Editing a minibinder against a DinB family protein

The starting design is an 83-residue helical minibinder that rests its second helix, and the loop after it, against a DinB family protein from Bacteroidota. All structures and effects here are computed rather than measured, with each outcome reflecting how a model rates the interface.

Target sequence: MSKDIVTPQEWIANWQSNRRLTRKVIEAFPEKELFEFSIGGMRPFANIVDELVYLTDLSIKQISENQVIEFCDFVGYAGKTKAEILAHWDKTTALIEKFGKETSQEKYREIFNMFGMYNYALIENLIYLLENEIHHRGQGYVYLRALGIEPPAFYGEY

Starting design: QPISEMSVQGFESDEALVDFMNRVIDEYGDSFRELSPEDQADLERLLQRGLFFLLSSDVQTPAIERVLPRIRDLLRRMAEAAQ

Here is the predicted structure of the unmutated complex.
Amino acid sequence: MSKDIVTPQEWIANWQSNRRLTRKVIEAFPEKELFEFSIGGMRPFANIVDELVYLTDLSIKQISENQVIEFCDFVGYAGKTKAEILAHWDKTTALIEKFGKETSQEKYREIFNMFGMYNYALIENLIYLLENEIHHRGQGYVYLRALGIEPPAFYGEY
Amino acid sequence: QPISEMSVQGFESDEALVDFMNRVIDEYGDSFRELSPEDQADLERLLQRGLFFLLSSDVQTPAIERVLPRIRDLLRRMAEAAQ
């Protein structure tokens, strides 16, 4: 038998912990700046969150329906107000929790062709969702500092 | 080159991808209805993937800002034609 380094439950817990921190970063933006502020011609943070929520929601949908889902335009997907974005974030958090409870350990090692373009083990595809979120959360920290706003503590229990 | 063999991956820069997307739109934008149903599906897939990659680009350059509405418009026209 192979020996796992982490269990699915430990993976899901780690993912959810990171999402709680990302949620705090979203909360820290004033309403206007969430949608309008950026640096260097980059996207406003609301647009970045659109991508994060979109990729996670559609990944879970593709897994549950066991069929490839093609990309679509994601601008505005998370919501038109900060309150809508936070509510949608929480719905995706609930989807991840349900996915974790319903997905067998063996499924994580199966090859899954995410969006018809990323033919890797399911766990590798899921790890990318978290890596992408962490990368973009770092951009959110830089945006908040540029706005003179103290971001959530980086070293914390979330 | 067959549409099924075209890819939005592997470009050296966003500018190169923008140039490619503009060429695809120039080639098929007024003639997509003449393509087989399979080629129309492949074109739609290519456009959706290009749209996703450019929307997710870190820097939204003027070139990206100009091509996005072109991609969106063609996708809209293709969807209307399929009804």
């Amino acid at each position: 038998m192979s020996k796992d380094i982490v269990t699915p439950q430990e993976w899901i817990a780690n993912w959810q912990s990171n999402r709680r921190l990302t949620r705090k970063v979203i909360e820290a933006f004033p309403e206007k700046e969430l949608f309008e502020f950026s640096i260097g011609g980059m996207r406003p943070f609301a647009n970045i969150v659109d991508e994060l929520v979109y990729l996670t929601d559609l990944s879970i949908k593709q897994i549950s329906e066991n069929q490839v889902i093609e990309f679509c335009d994601f601008v505005g997907y998370a919501g038109k107000t900060k309150a809508e974005i936070l509510a949608h974030w929480d719905k995706t958090t609930a989807l991840i929790e349900k996915f974790g409870k319903e997905t067998s350990q063996e499924k994580y090692r199966e090859i899954f062709n995410m969006f018809g373009m990323y033919n890797y083990a399911l766990i590798e595809n899921l790890i990318y969702l978290l890596e992408n979120e962490i990368h973009h959360r770092g951009q959110g920290y830089v945006y908040l500092r540029a706005l003179g706003i103290e971001p959530p503590a980086f070293y914390g229990e979330y | 080159q067959p549409i099924s063999e075209m890819s939005v991956q592997g470009f050296e820069s966003d500018e190169a991808l923008v140039d490619f997307m503009n060429r695809v739109i120039d080639e098929y934008g007024d003639s997509f209805r003449e393509l087989s149903p399979e080629d129309q599906a492949d074109l739609e897939r290519l456009l959706q993937r290009g749209l996703f990659f450019l929307l997710s680009s870190d820097v939204q350059t003027p070139a990206i800002e100009r091509v996005l509405p072109r991609i969106r418009d063609l996708l809209r026209r293709m969807a209307e034609a399929a009804q």

On helix 2, the binder's Phe52 nestles among target Tyr54, Leu55, Phe71 and Phe74, while the binder's own Leu55 lies across target Asp73, Phe74 and Val75. Binder Arg45 and Arg49 form salt bridges with target Glu70, as binder Arg72 on helix 3 does with target Asp73. Binder Gln9, Arg49 and Phe53 gather around target Met117, and the binder's stretch from Ser56 to Gln60 makes backbone hydrogen bonds to target Gly41 and Arg43.

Edits always refer to the binder. Each variant is built from, and compared with, the best design so far, called the parent sequence.

What does Arg49Ala + Phe53Trp do on helix 2?

Result: The variant scores below the parent sequence. Arg49 pairs with target Glu70, hydrogen-bonds to the backbone of target Gly116 and leans on target Met117, whereas alanine only grazes target Phe71. Trp53 meets target Met117 as phenylalanine does, so the missing arginine is the likelier cause.

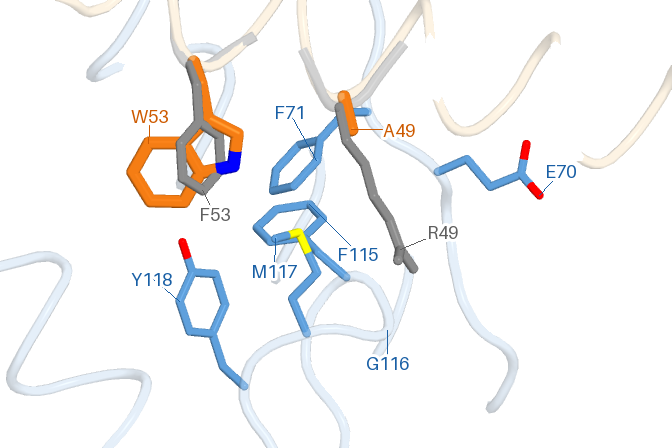
Arg49Ala + Phe53Trp near target Glu70, Gly116 and Met117, with old side chains in gray, new ones in orange and target residues in blue. The close-ups each come from a single predicted structure, whose polar contacts are dashed; the discussion ignores those that don't recur across predictions.

How does the same helix take Leu51Phe + Leu55Tyr?

Result: Predicted affinity is much lower. Position 51 shifts its contact from target Asp73 to Val75, and Tyr55 leaves target Asp73 while gaining a hydrogen bond to target Asn47. Meanwhile binder Phe52, Ser56 and Ser57 lose contacts with target Tyr54, Phe74 and Arg43, respectively. The larger rings may nudge the helix out of its seat.

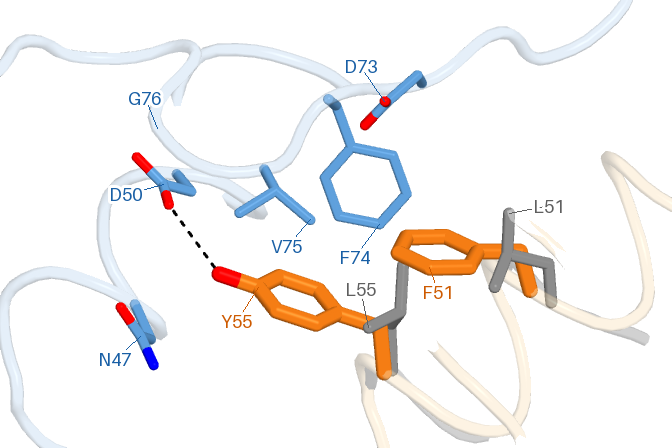
Leu51Phe + Leu55Tyr beside target Asn47, Asp73, Phe74 and Val75.

What happens with Arg45Leu + Arg49Lys?

Result: The pair is predicted to diminish binding. Both new side chains touch target Phe71, and Lys49 keeps the links to target Gly116 and Met117. Neither salt bridge to target Glu70 survives, however, which suggests that extra nonpolar contact does not make up for the lost charge pairing.

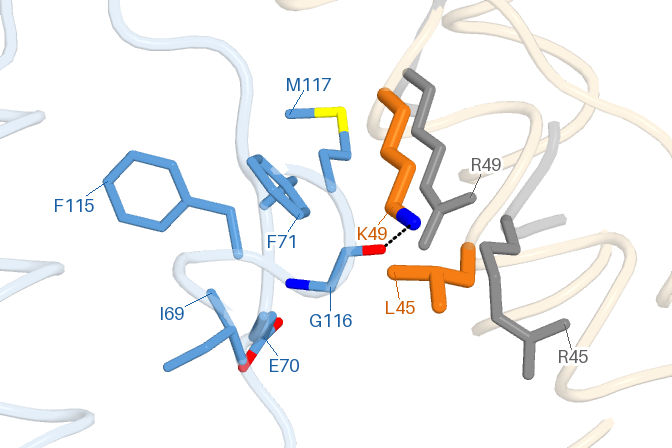
Arg45Leu + Arg49Lys with target Glu70, Phe71, Gly116 and Met117.

What about Phe52Arg + Asp58Pro, one edit in the helix and one in the loop?

Result: This variant scores far below the parent sequence, and the model cannot place it reliably. In the parent sequence, Phe52 occupies a hydrophobic patch where a charge would be costly to bury. Asp58 bonds backbone to backbone with target Arg43, and proline lacks an amide hydrogen and restricts loop shape. Either edit could be responsible.

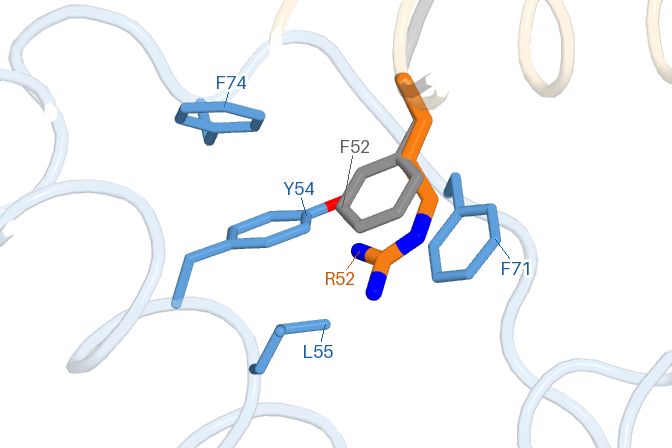
Phe52Arg laid onto the pose of the parent sequence, among target Tyr54, Leu55, Phe71 and Phe74.

How does Arg49Gly + Leu55Phe fare?

Result: Predicted affinity is far lower, with no trustworthy arrangement of the complex to inspect. Glycine removes the side chain that reaches target Glu70 and Gly116, and it tends to loosen helices. Phenylalanine may also crowd target Phe74 and Val75, though both explanations are conjecture.

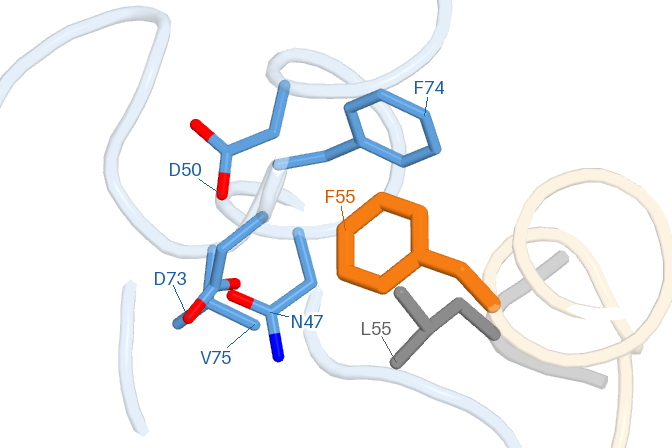
Leu55Phe near target Asn47, Asp73, Phe74 and Val75.

What follows from Gln48Arg + Leu51Met, both on helix 2?

Result: The variant scores above the parent sequence and takes its place. Gln48 only skims target Phe71, Cys72 and Asp73, but the longer arginine hydrogen-bonds to the backbone of target Phe71. Met51 rests on target Asp73 just as leucine does. The new bond is the plausible source of the gain, although the edits are not tested separately.

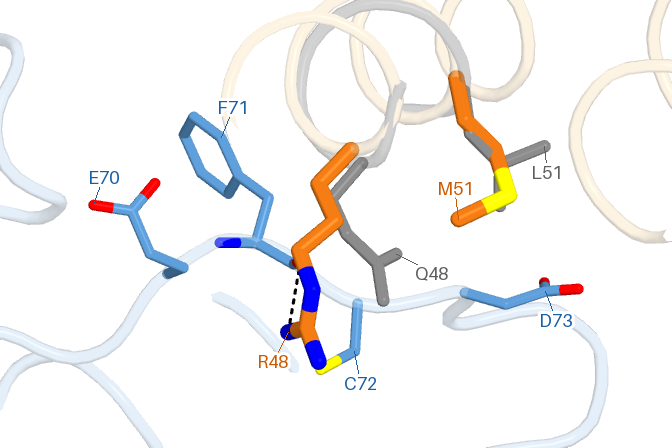
Gln48Arg + Leu51Met along target Glu70, Phe71, Cys72 and Asp73.

Where does Arg48Tyr + Arg49Phe lead?

Result: It is predicted to diminish binding sharply. Tyr48 lies against target Glu70, Phe71 and Cys72, and Phe49 against target Phe71, Phe115 and Met117, but the arginines' hydrogen bonds and salt bridge are gone. Binder Glu44 now sits near the like charge of target Glu70, and binder Arg45, Ser56 and Gln60 each lose some packing. This acidic edge seems to need polar partners more than added surface.

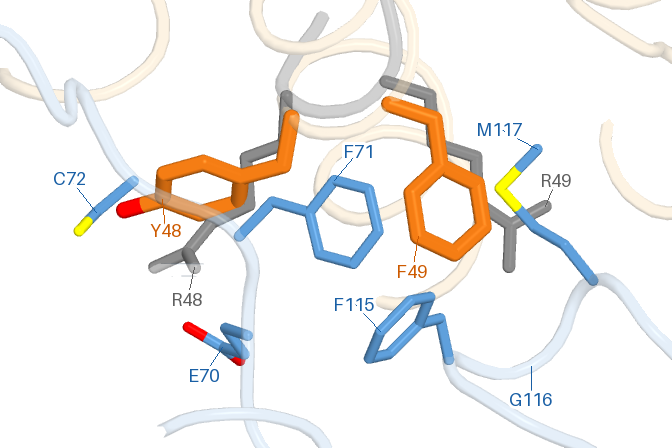
Arg48Tyr + Arg49Phe with target Glu70, Phe71, Phe115 and Met117.

What is the effect of Arg48Ile + Asp58Arg?

Result: The variant scores far below the parent sequence, and its position on the target is uncertain. Isoleucine's side chain cannot hydrogen-bond to target Phe71, and Arg58 would bring a positive charge close to target Arg43. Both are reasonable suspects, with no dependable contacts to decide between them.

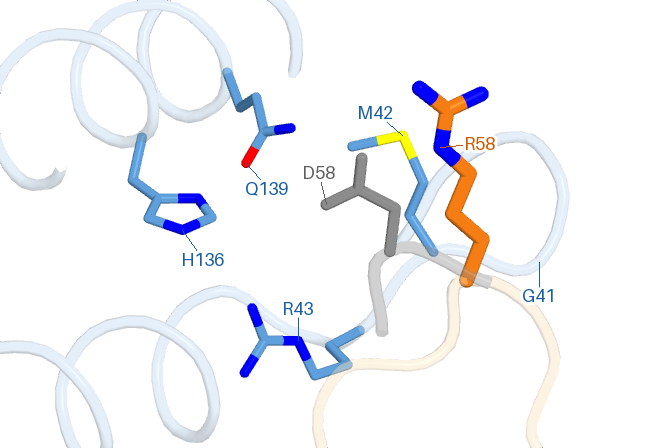
Asp58Arg near target Met42, Arg43, His136 and Gln139.

How does Gln9Met + Phe52Tyr compare?

Result: It scores about level, and the parent sequence stays. Met9, in a loop near the binder's start, keeps the contact with target Met117. Tyr52 still sits against target Leu55, Phe71 and Phe74, though no longer Tyr54, so the patch appears to tolerate an added hydroxyl.

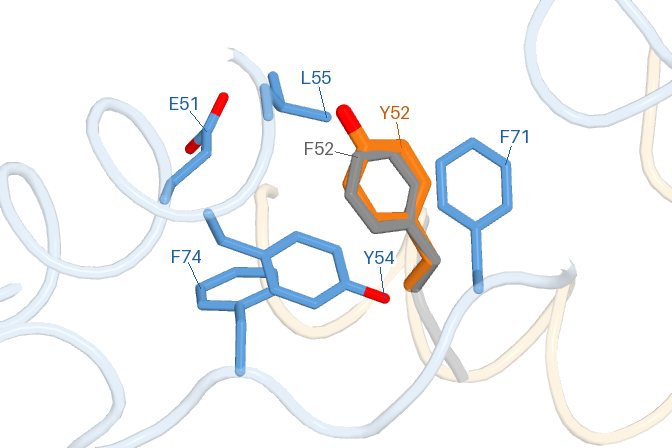
Phe52Tyr among target Glu51, Tyr54, Leu55, Phe71 and Phe74.

What comes of Arg48Met + Asp58Ile?

Result: Predicted affinity is much lower. Met48 merely brushes target Phe71, without a hydrogen bond, and Ile58 gives up the backbone bond to target Arg43 while touching target Met42. Both edits trade a directional bond for nonpolar contact, and their shares of the loss cannot be separated.

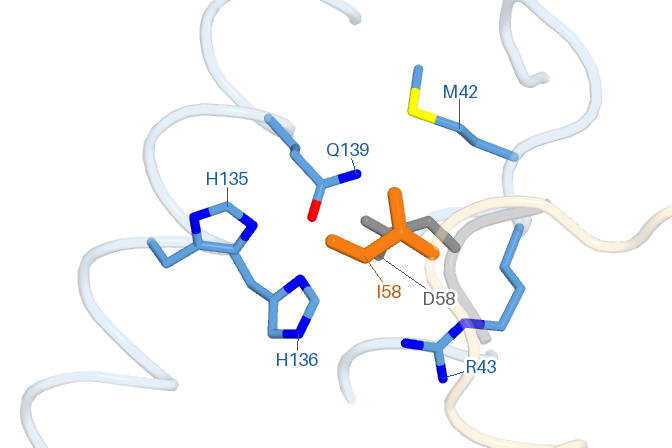
Asp58Ile beside target Met42, Arg43, His135 and His136.

And Gln9Trp + Met51Lys?

Result: These edits are predicted to diminish binding. Trp9 spreads over target Met117 and Tyr118, but Lys51 hardly reaches target Asp73 despite their opposite charges. Binder Arg48 also loses its bond to target Phe71, an indirect change that may outweigh the tryptophan's broader contact.

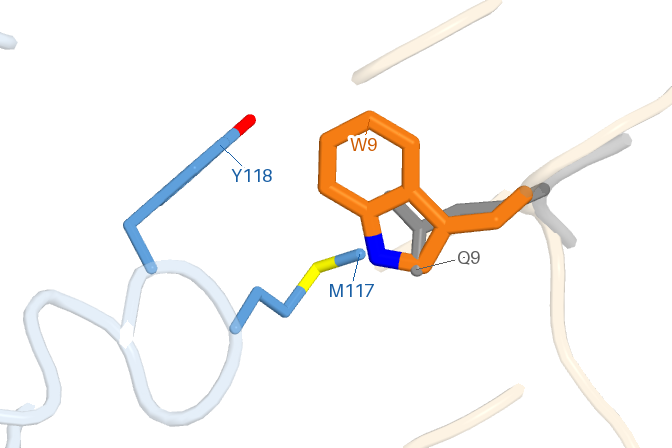
Gln9Trp with target Met117 and Tyr118.

What changes with Arg45Lys + Phe52Val?

Result: Predicted affinity is about the same, and the edits are not kept. Lys45 touches target Glu70 without a salt bridge, and Val52 retains only target Phe71 and Phe74. Binder Ser56 slips off target Phe74, but binder Arg48 and Arg49 settle against target Phe71, and binder Leu55 gains a backbone hydrogen bond to target Arg43. These gains may offset the losses.

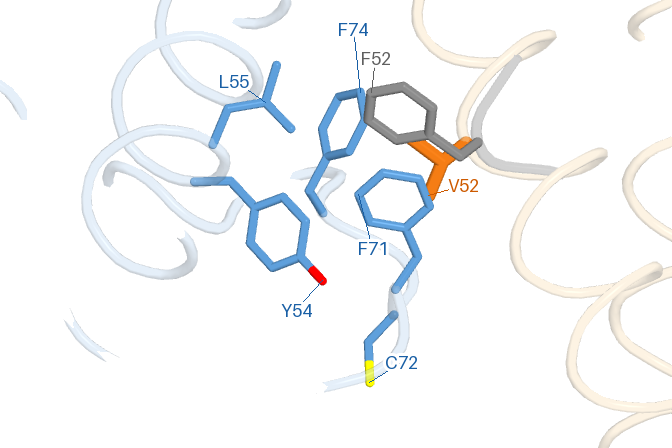
Phe52Val facing target Tyr54, Leu55, Phe71 and Phe74.

How does the interface respond to Met51Leu + Leu55Ala?

Result: The pair is predicted to boost binding, and this variant becomes the parent sequence. Position 51 returns to leucine, still on target Asp73. Ala55 keeps target Phe74 but lets go of Asp73 and Val75, while binder Arg48 gains packing against target Phe71. A small residue at 55 may let the helix seat more comfortably, which fits the losses with tyrosine and phenylalanine there, although none of those edits comes alone.

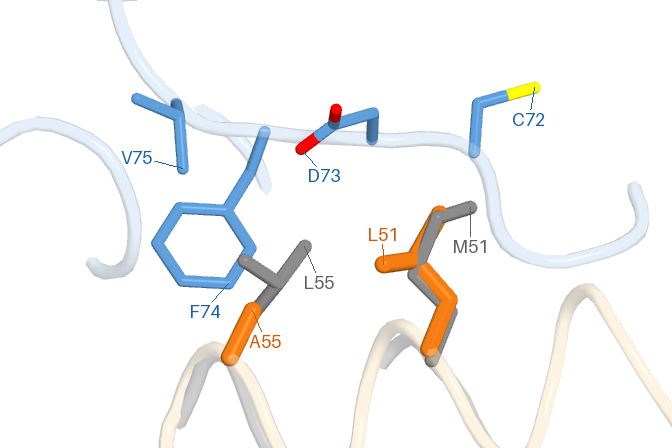
Met51Leu + Leu55Ala along target Cys72, Asp73, Phe74 and Val75.

What does Leu51Ala + Ser56Phe bring?

Result: It scores far below the parent sequence. Ala51 still touches target Asp73. Phe56, at the end of helix 2, keeps target Phe74 and reaches target Glu51, but loses the backbone bond to target Arg43. Binder Arg48 loses its bond to target Phe71 too, so redistributing bulk along the helix may disturb both anchors.

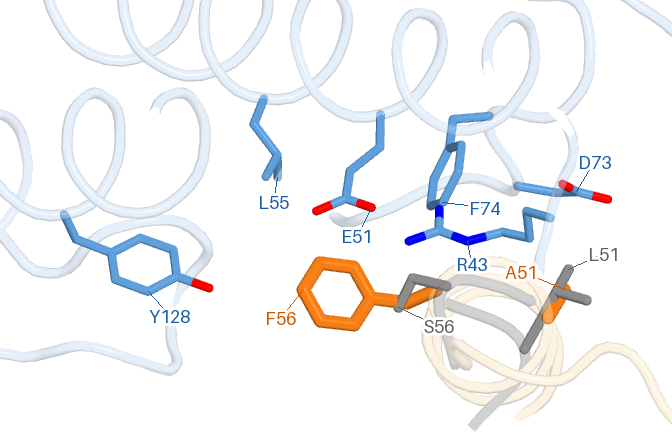
Leu51Ala + Ser56Phe with target Arg43, Glu51, Asp73 and Phe74.

What about Glu27Arg + Met78Arg, on helices 1 and 3?

Result: Predicted binding is essentially unchanged, and the parent sequence stands. Neither position has a lasting contact with the target before or after, which probably explains why the added positive charge matters so little.

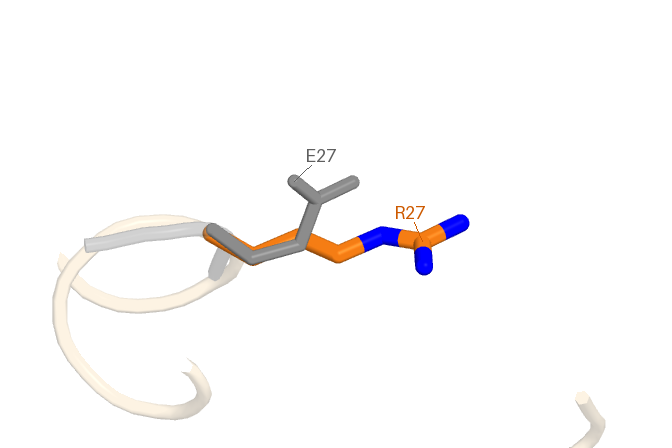
Glu27Arg, with no target residue close enough to be drawn.

How does Ser56Gln + Asp58Tyr turn out?

Result: The variant scores on a par with the parent sequence and is not carried forward. Gln56 preserves serine's contacts with target Arg43 and Phe74. Tyr58 loses the backbone bond to target Arg43, but stays on target Met42 and extends to His135, His136 and Gln139. That wider packing may compensate.

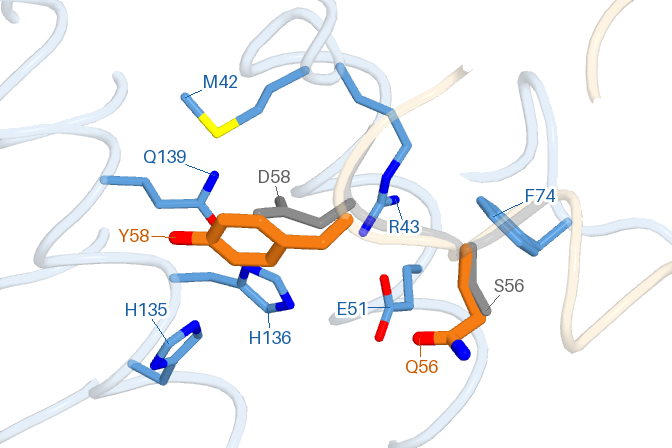
Ser56Gln + Asp58Tyr among target Met42, Arg43, Phe74, His135, His136 and Gln139.

What happens with Arg48Glu + Gln60Lys?

Result: Predicted affinity is far lower. In the parent sequence, Arg48 lies against target Glu70 and Phe71 and bonds to both backbones. Glutamate makes only glancing contact and brings a negative charge to an acidic loop. Lys60 keeps glutamine's contacts with target Gly41 and Arg43, making position 48 the likelier cause.

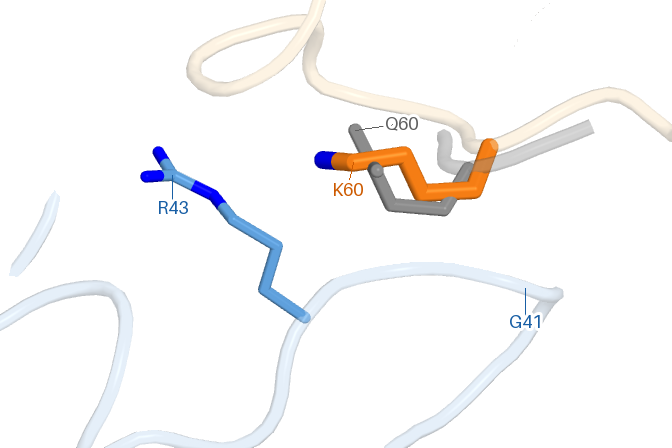
Gln60Lys beside target Gly41 and Arg43.

The best design overall is the one produced by Met51Leu + Leu55Ala. Because position 51 has reverted, it differs from the start only by Gln48Arg + Leu55Ala. It scores far above the starting design, and its interface is predicted with confidence.

Final design: QPISEMSVQGFESDEALVDFMNRVIDEYGDSFRELSPEDQADLERLLRRGLFFLASSDVQTPAIERVLPRIRDLLRRMAEAAQ

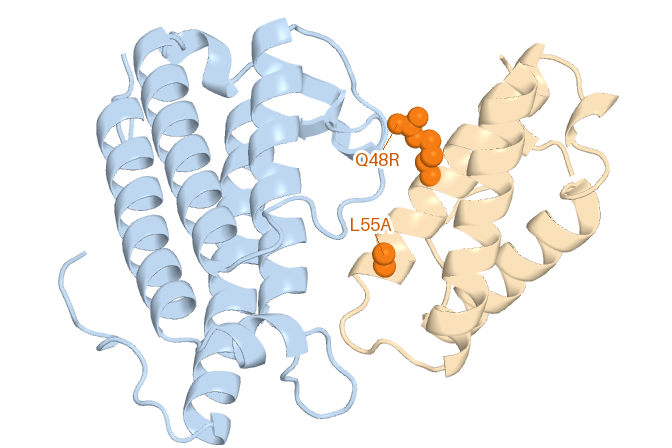
The final complex, with the target in pale blue, the binder in pale orange and the side chains that differ from the start as orange spheres.

Against this target, the predictions favor arginine at binder positions 48 and 49. The first bonds to the backbone of target Glu70 and Phe71, and the second links target Glu70 with Gly116 and Met117. Every variant that replaces either arginine scores lower, though always alongside another edit. Further along helix 2, the favored designs have leucine or methionine at 51 and a small alanine at 55. Position 52 appears to suit a largely hydrophobic side chain against target Phe71 and Phe74, with phenylalanine, tyrosine and valine all accommodated.

The predictions also favor keeping binder residues 56 to 60 hydrogen-bonded along target Gly41 and Arg43, with serine or glutamine at 56 and aspartate at 58, or a tyrosine that trades its bond for packing. Judging from paired edits, they argue against aromatic rings at 51, 55 and 56, a charge at 51 or 52, proline, arginine or isoleucine at 58, and above all the loss of the two arginines that hold the target's acidic loop.